Designing a minibinder against a YlxR family protein

The surface covered by the binder had two parts: the face of a helix, and a neighboring stretch of strands and loops. Together they presented nonpolar side chains bordered by charged ones. The target was a YlxR family protein from Propionibacteriaceae, and the binder was an 87-residue helical minibinder.

Target sequence: MSKGRAKLVPVNRPERTCIGCRGREQKSELLRLVRKSAVIVVDLKQSGPGRGAYLHRSPDCLDLAIRRRAVGRALKCPPVDGGQVASVVMPLLEARAVSQISDAAT

Starting binder: SRKMIEDFKEGMDDLIEAYIEENVDKMSPEEIVEDLEFIARKSGEIFLKANPDIDPKEFERIVGEDPETFRRRVLRLIEKVKKRKAQ

In the starting design, the binder's first helix lay along target residues K36 to K45, while its second followed the target helix from G83 to about A95. All structures and effects on binding described here came from computation, not experiment. Every mutation was in the binder, and each mutant was built on and compared with the current lead, initially the starting design.

The first mutant combined G11L, E21K and I39L, and it ranked far worse. In the lead, binder E21 formed a salt bridge with target K45, I39 rested against target P91, L92 and A95, and G11 only grazed the target. The mutant could not be placed with confidence. Charge repulsion, crowding at position 11 or a poorer fit at 39 could each have contributed.

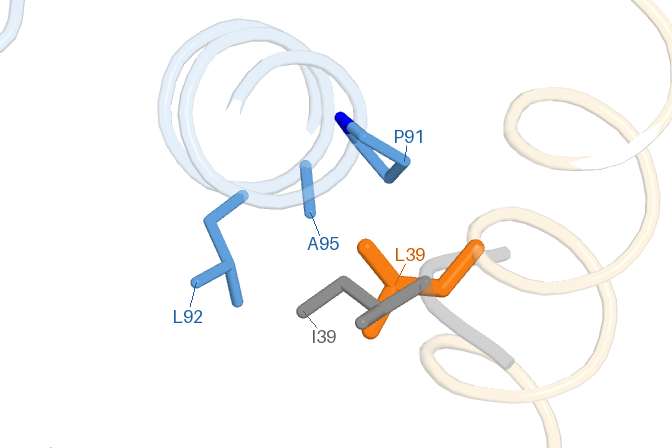
I39L beside target P91, L92 and A95, with the old side chain in gray, the new one in orange and target residues in blue. Dashes in these pictures mark polar contacts in a single prediction; the discussion ignores those that don't recur across predictions.

E17K, E31Y and A50L together were predicted to bind much worse. Neither new side chain at 17 or 31 held a contact. Binder L50 still met target G83, as alanine had, but the binder shifted and its first helix lost contacts with target K36, A38 and V39. The larger leucine may have pushed it out of place.

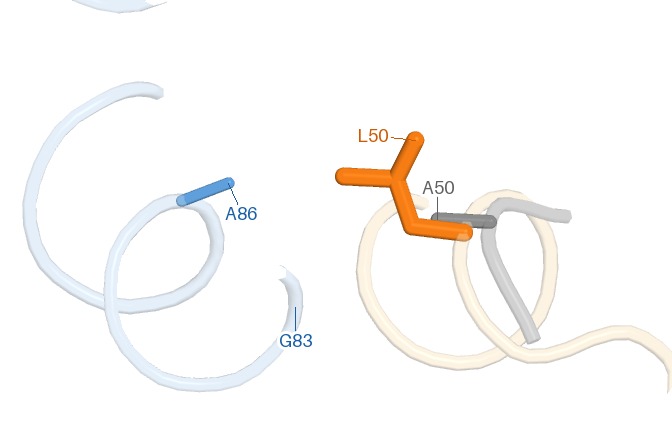
A50L near target G83 and A86, with the old binder laid onto the new pose.

The pair I32L and K80E was favored by the calculation and became the current lead. Neither position had a lasting contact with the target before or after. Elsewhere, binder E22 gained packing against target L44, while binder M4 and I39 each lost a contact. These changes offered no clear explanation for the gain.

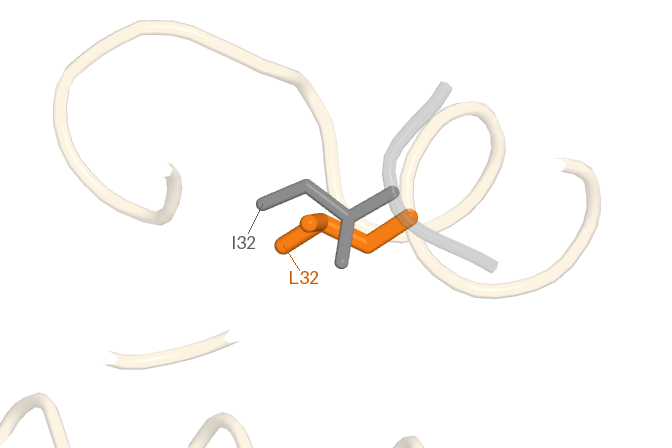
I32L, with no target residue close enough to draw.

S43D alone made the binder far less likely to bind, by the model. The serine had formed a hydrogen bond to the backbone of target S87, and with aspartate no reliable pose emerged. A serine hydroxyl can donate a hydrogen bond to a backbone carbonyl, whereas a charged aspartate cannot and is costly to bury. The site probably needed a small, neutral donor.

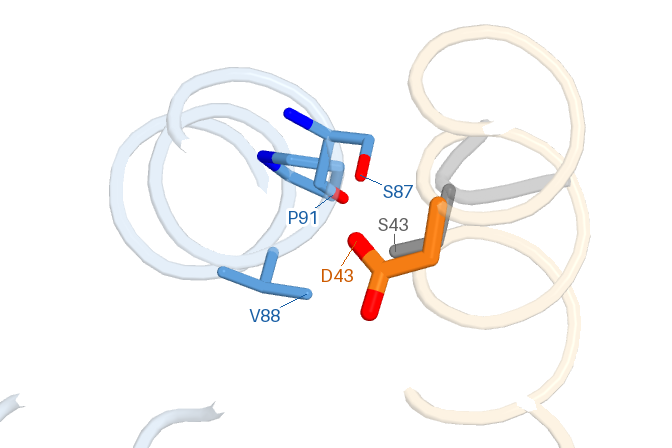
S43D near target S87, V88 and P91, with the mutant laid onto the earlier pose.

With I46G, the design was predicted to bind better, and this mutation was carried forward. Isoleucine had pressed against target A86, S87 and P91, whereas glycine merely brushed S87. Meanwhile, binder M4 gained packing with target A38 and V39, and binder D7 with target K36. Removing bulk from the second helix may have let the first settle closer, so a side chain that makes contacts is not necessarily helping.

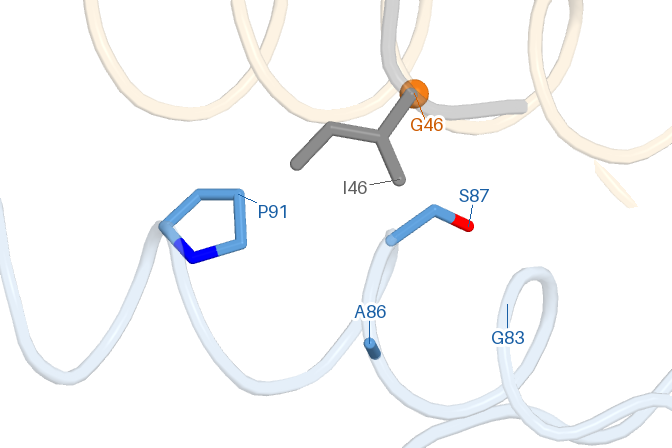
I46G opposite target G83, A86, S87 and P91.

Y19M with F38W was strongly disfavored by the calculation. Methionine kept the tyrosine's contacts with target L44 and L92. Tryptophan, however, hardly reached target P91 and E94, where phenylalanine had packed against both and A95. Binder F47 also lost its hold on target V39 and Q84. Looser packing along the second helix was a plausible cause, though neither mutation was isolated.

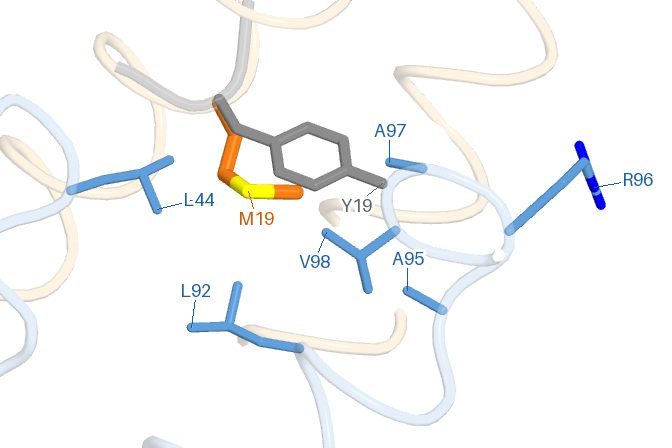
Y19M with target L44, L92 and residues A95 to V98.

The next mutant, M27F with F38H, ranked worse. Binder F27 reached target R96 and A97, where methionine had only skimmed S99. Histidine at 38 formed a hydrogen bond to target E94 but gave up the phenylalanine's packing. The new contacts may not have repaid the loss of that nonpolar cover.

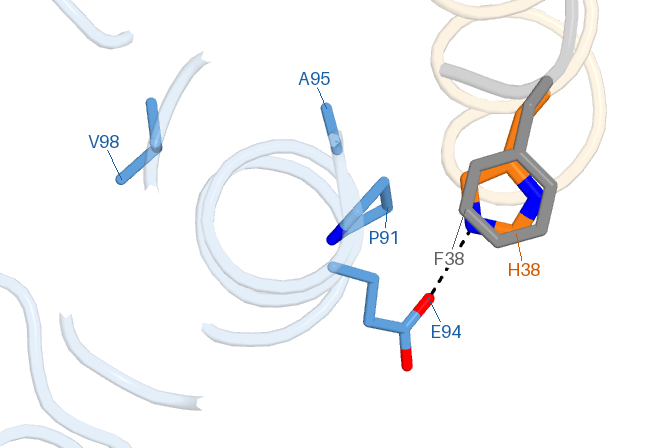
F38H near target P91, E94, A95 and V98.

G11A and D14K left the design less likely to bind, by the model. Alanine added packing against target V41, but lysine put a positive charge beside target K36, where aspartate had been. Binder E10 lost its packing on K36, and binder D7 its hydrogen bond to the backbone of target A38. Repulsion between the lysines was a reasonable suspect.

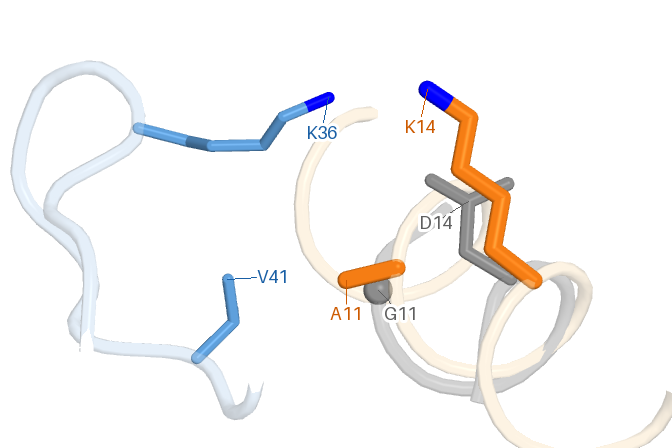
G11A and D14K beside target K36 and V41.

The single mutation K26E was predicted to bind much worse. Binder K26 had sat in a loop near the like charge of target R96, so reversing its charge might have seemed helpful. The glutamate found no steady partner, however, and the contacts did not explain the drop.

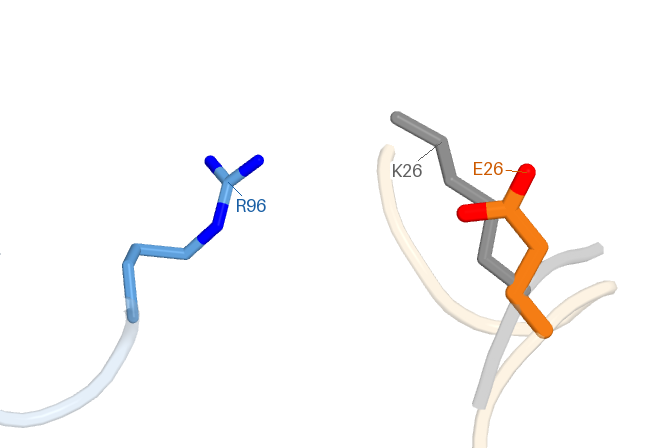
K26E and target R96.

A mutant carrying D7T, D14E and A50M ranked far worse. Binder E14 gained a salt bridge with target K36, and M50 kept the alanine's contacts with target G83 and Q84. Threonine at 7 still packed but lacked the aspartate's hydrogen bond to the backbone of target A38, and binder S43 lost its bond to target S87. Losing a backbone anchor on each helix may have outweighed the salt bridge.

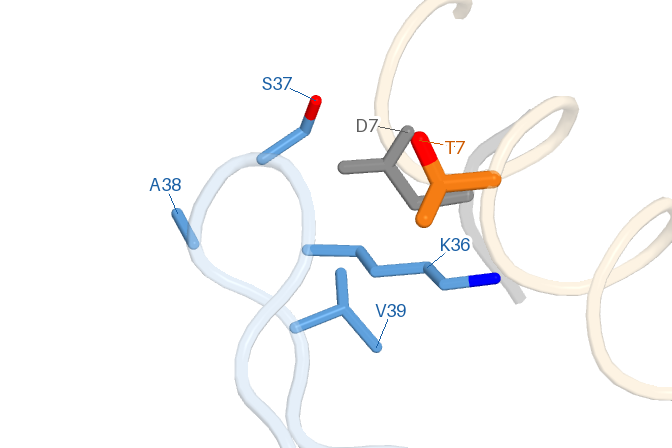
D7T along target K36, S37, A38 and V39.

For E17D with I39G, the model made binding far less likely and gave no dependable pose. Binder E17 had been at the fringe of target K45, whereas I39 had covered target P91, L92 and A95. Stripping the side chain from that nonpolar patch was the likelier cause, although the two mutations were not tested apart.

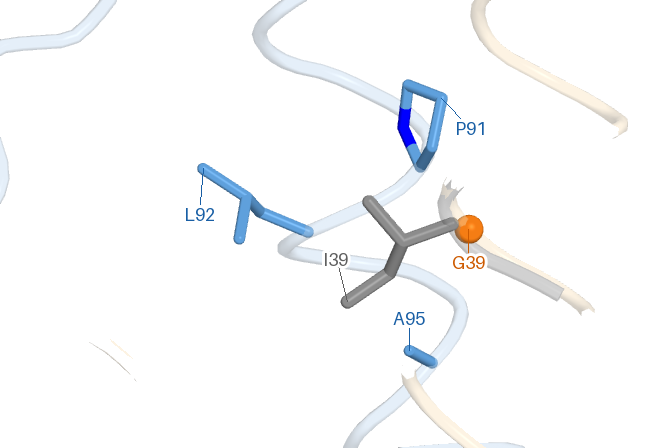
I39G facing target P91, L92 and A95, with the mutant laid onto the earlier pose.

E22L, G44A and N51M were together favored by the calculation, and all three entered the current lead. Leucine at 22 traded a salt bridge with target R57 for packing against target L44, which binder L15 now also contacted. Methionine at 51 lay against target D81 and Q84, where asparagine had scarcely touched Q84. Binder position 44 made no steady contact either way, though alanine generally supports a helix better than glycine. Broader packing may explain the gain, but no single mutation could be credited.

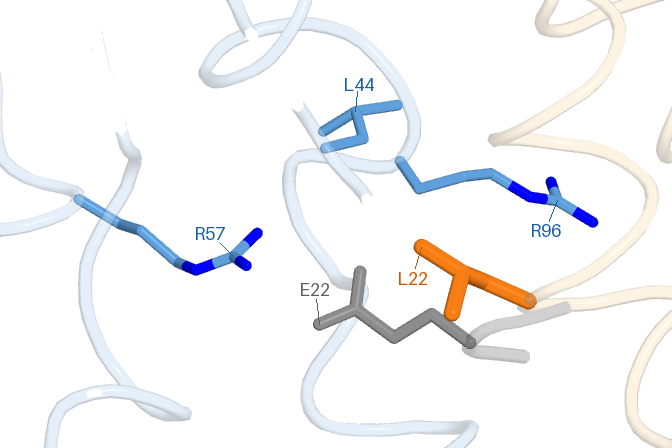
E22L among target L44, R57 and R96.

E10D ranked about the same, and the lead was kept. The shorter aspartate still packed against target K36 but no longer formed the glutamate's salt bridge. That particular ion pair therefore seemed dispensable.

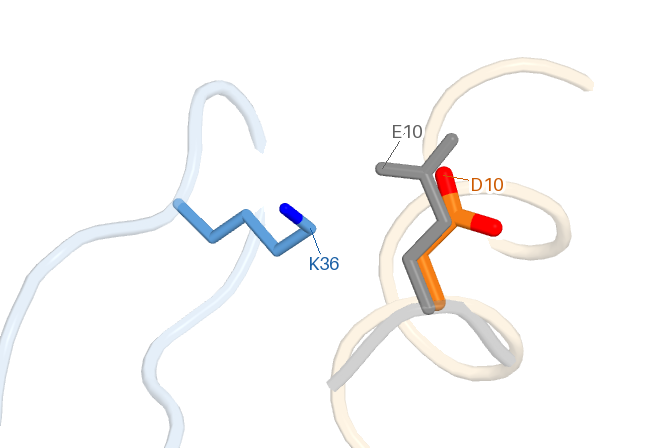
E10D beside target K36.

E31D with F38Y was predicted to bind about as well as the lead and was not adopted. Binder position 31 stayed clear of the target. Tyrosine lost the contact with target A95 but kept those with P91 and E94, adding a hydrogen bond to E94. Unlike histidine, it combined that bond with ring packing, which may be why it was tolerated.

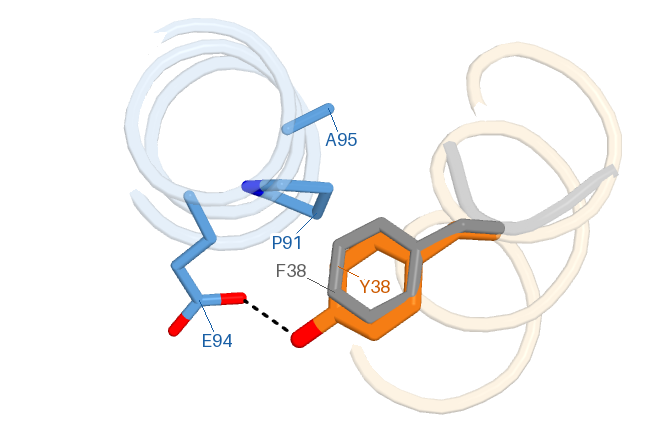
F38Y against target P91, E94 and A95.

The combination of A18T, S43V and A50G was heavily disfavored by the calculation. Threonine preserved the contacts with target L44 and K45, but glycine at 50 lost the packing on target G83. Valine at 43 touched target V88 and P91 in place of the serine's hydrogen bond to S87, and the first helix loosened from target A38 and V39. As with S43D, the missing hydroxyl was a plausible factor.

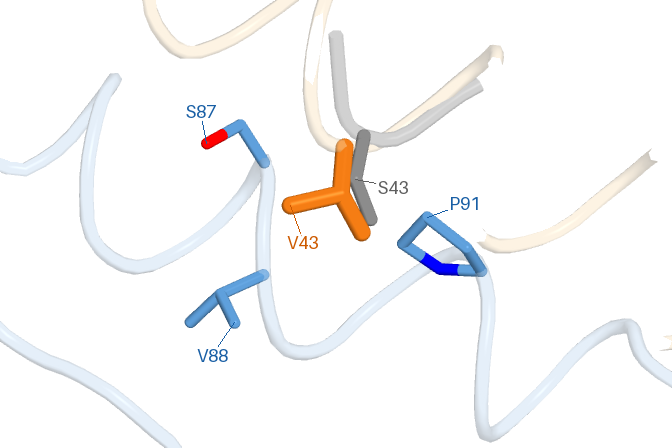
S43V near target S87, V88 and P91.

K26E returned alongside A44M, and this mutant ranked about level with the lead, which stayed in place. Neither position held a target contact before or after, and binder K26 was no longer near target R96 in this lead. The contrast with K26E alone could have reflected either A44M or the changed background.

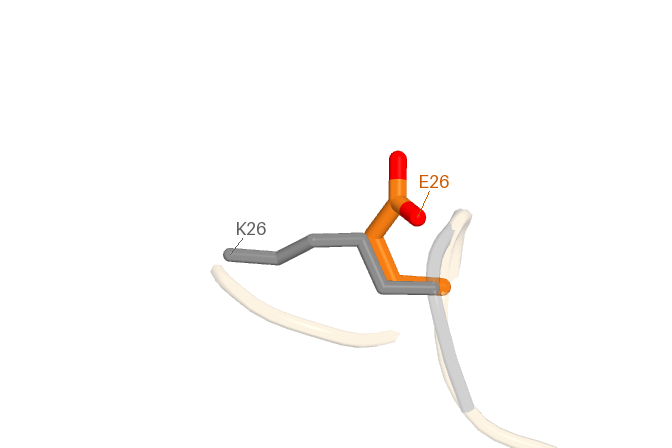
K26E, with no target residue within drawing range.

F8Y, D35E and F47I left the design about as likely to bind, by the model, and were not kept. Binder Y8 reached target V88, and E35 exchanged contact with target A95 for packing and a hydrogen bond at R96. Isoleucine at 47 retained target Q84 and gained S87 but lost V39. The gains and losses may have balanced.

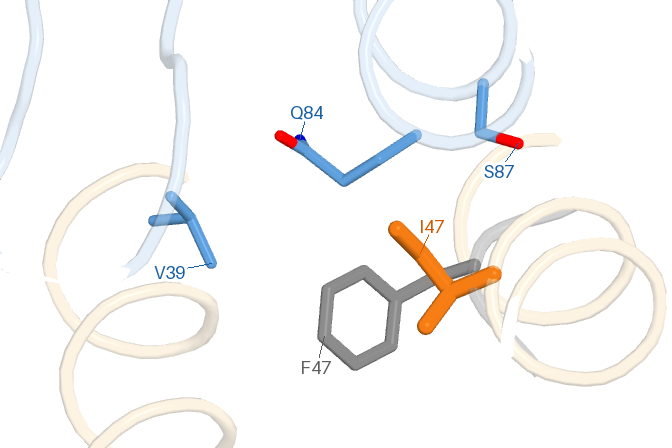
F47I with target V39, Q84 and S87.

The calculation neither favored nor disfavored Y19L, D35R and F38W together, so the lead was unchanged. Leucine kept the tyrosine's contacts with target L44 and L92 and added D103, while arginine at 35 met target S99 instead of A95. This time tryptophan packed against target P91, E94 and A95, suggesting that its earlier loose fit had depended on its surroundings.

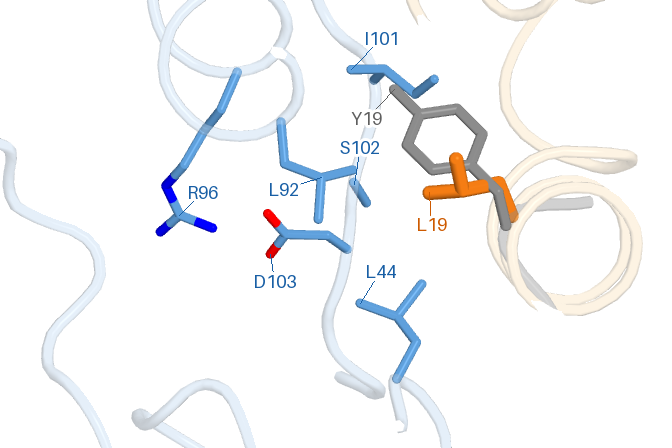
Y19L near target L44, L92, R96 and residues I101 to D103.

The best design overall carried E22L, I32L, G44A, I46G, N51M and K80E. It ranked far better than the starting design, and its interface was predicted with confidence.

Final binder: SRKMIEDFKEGMDDLIEAYIELNVDKMSPEELVEDLEFIARKSAEGFLKAMPDIDPKEFERIVGEDPETFRRRVLRLIEEVKKRKAQ

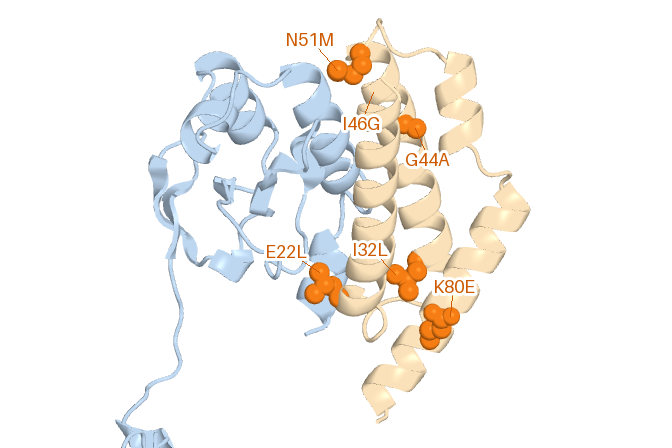
The final complex, with the target in pale blue, the binder in pale orange and side chains that differ from the start as orange spheres.

For this target, the predictions favored nonpolar cover over two linked patches. Binder L15, A18, Y19 and L22 surrounded target L44, while binder F38 and I39 covered target P91 and A95, with L92 shared between the helices. Position 38 appeared to need a ring that stayed well packed. Isoleucine was the safest choice at 39, since both mutants that replaced it, each with other changes, lost a reliable pose.

Along the rest of the target helix, the predictions favored small binder side chains: serine at 43 to bond with the backbone of target S87, glycine over isoleucine at 46, and alanine at 50 facing target G83. Larger residues fitted at binder 47 and 51, around target Q84. On the strand side, the favored design kept binder D7 bonded to the backbone of target A38, and acidic residues facing target K36 and K45, although not every salt bridge was needed. The changes to avoid, by these predictions, were a charge at 43, bulk at 46 and, less certainly, replacing the alanine at 50 or placing lysines opposite the target's own.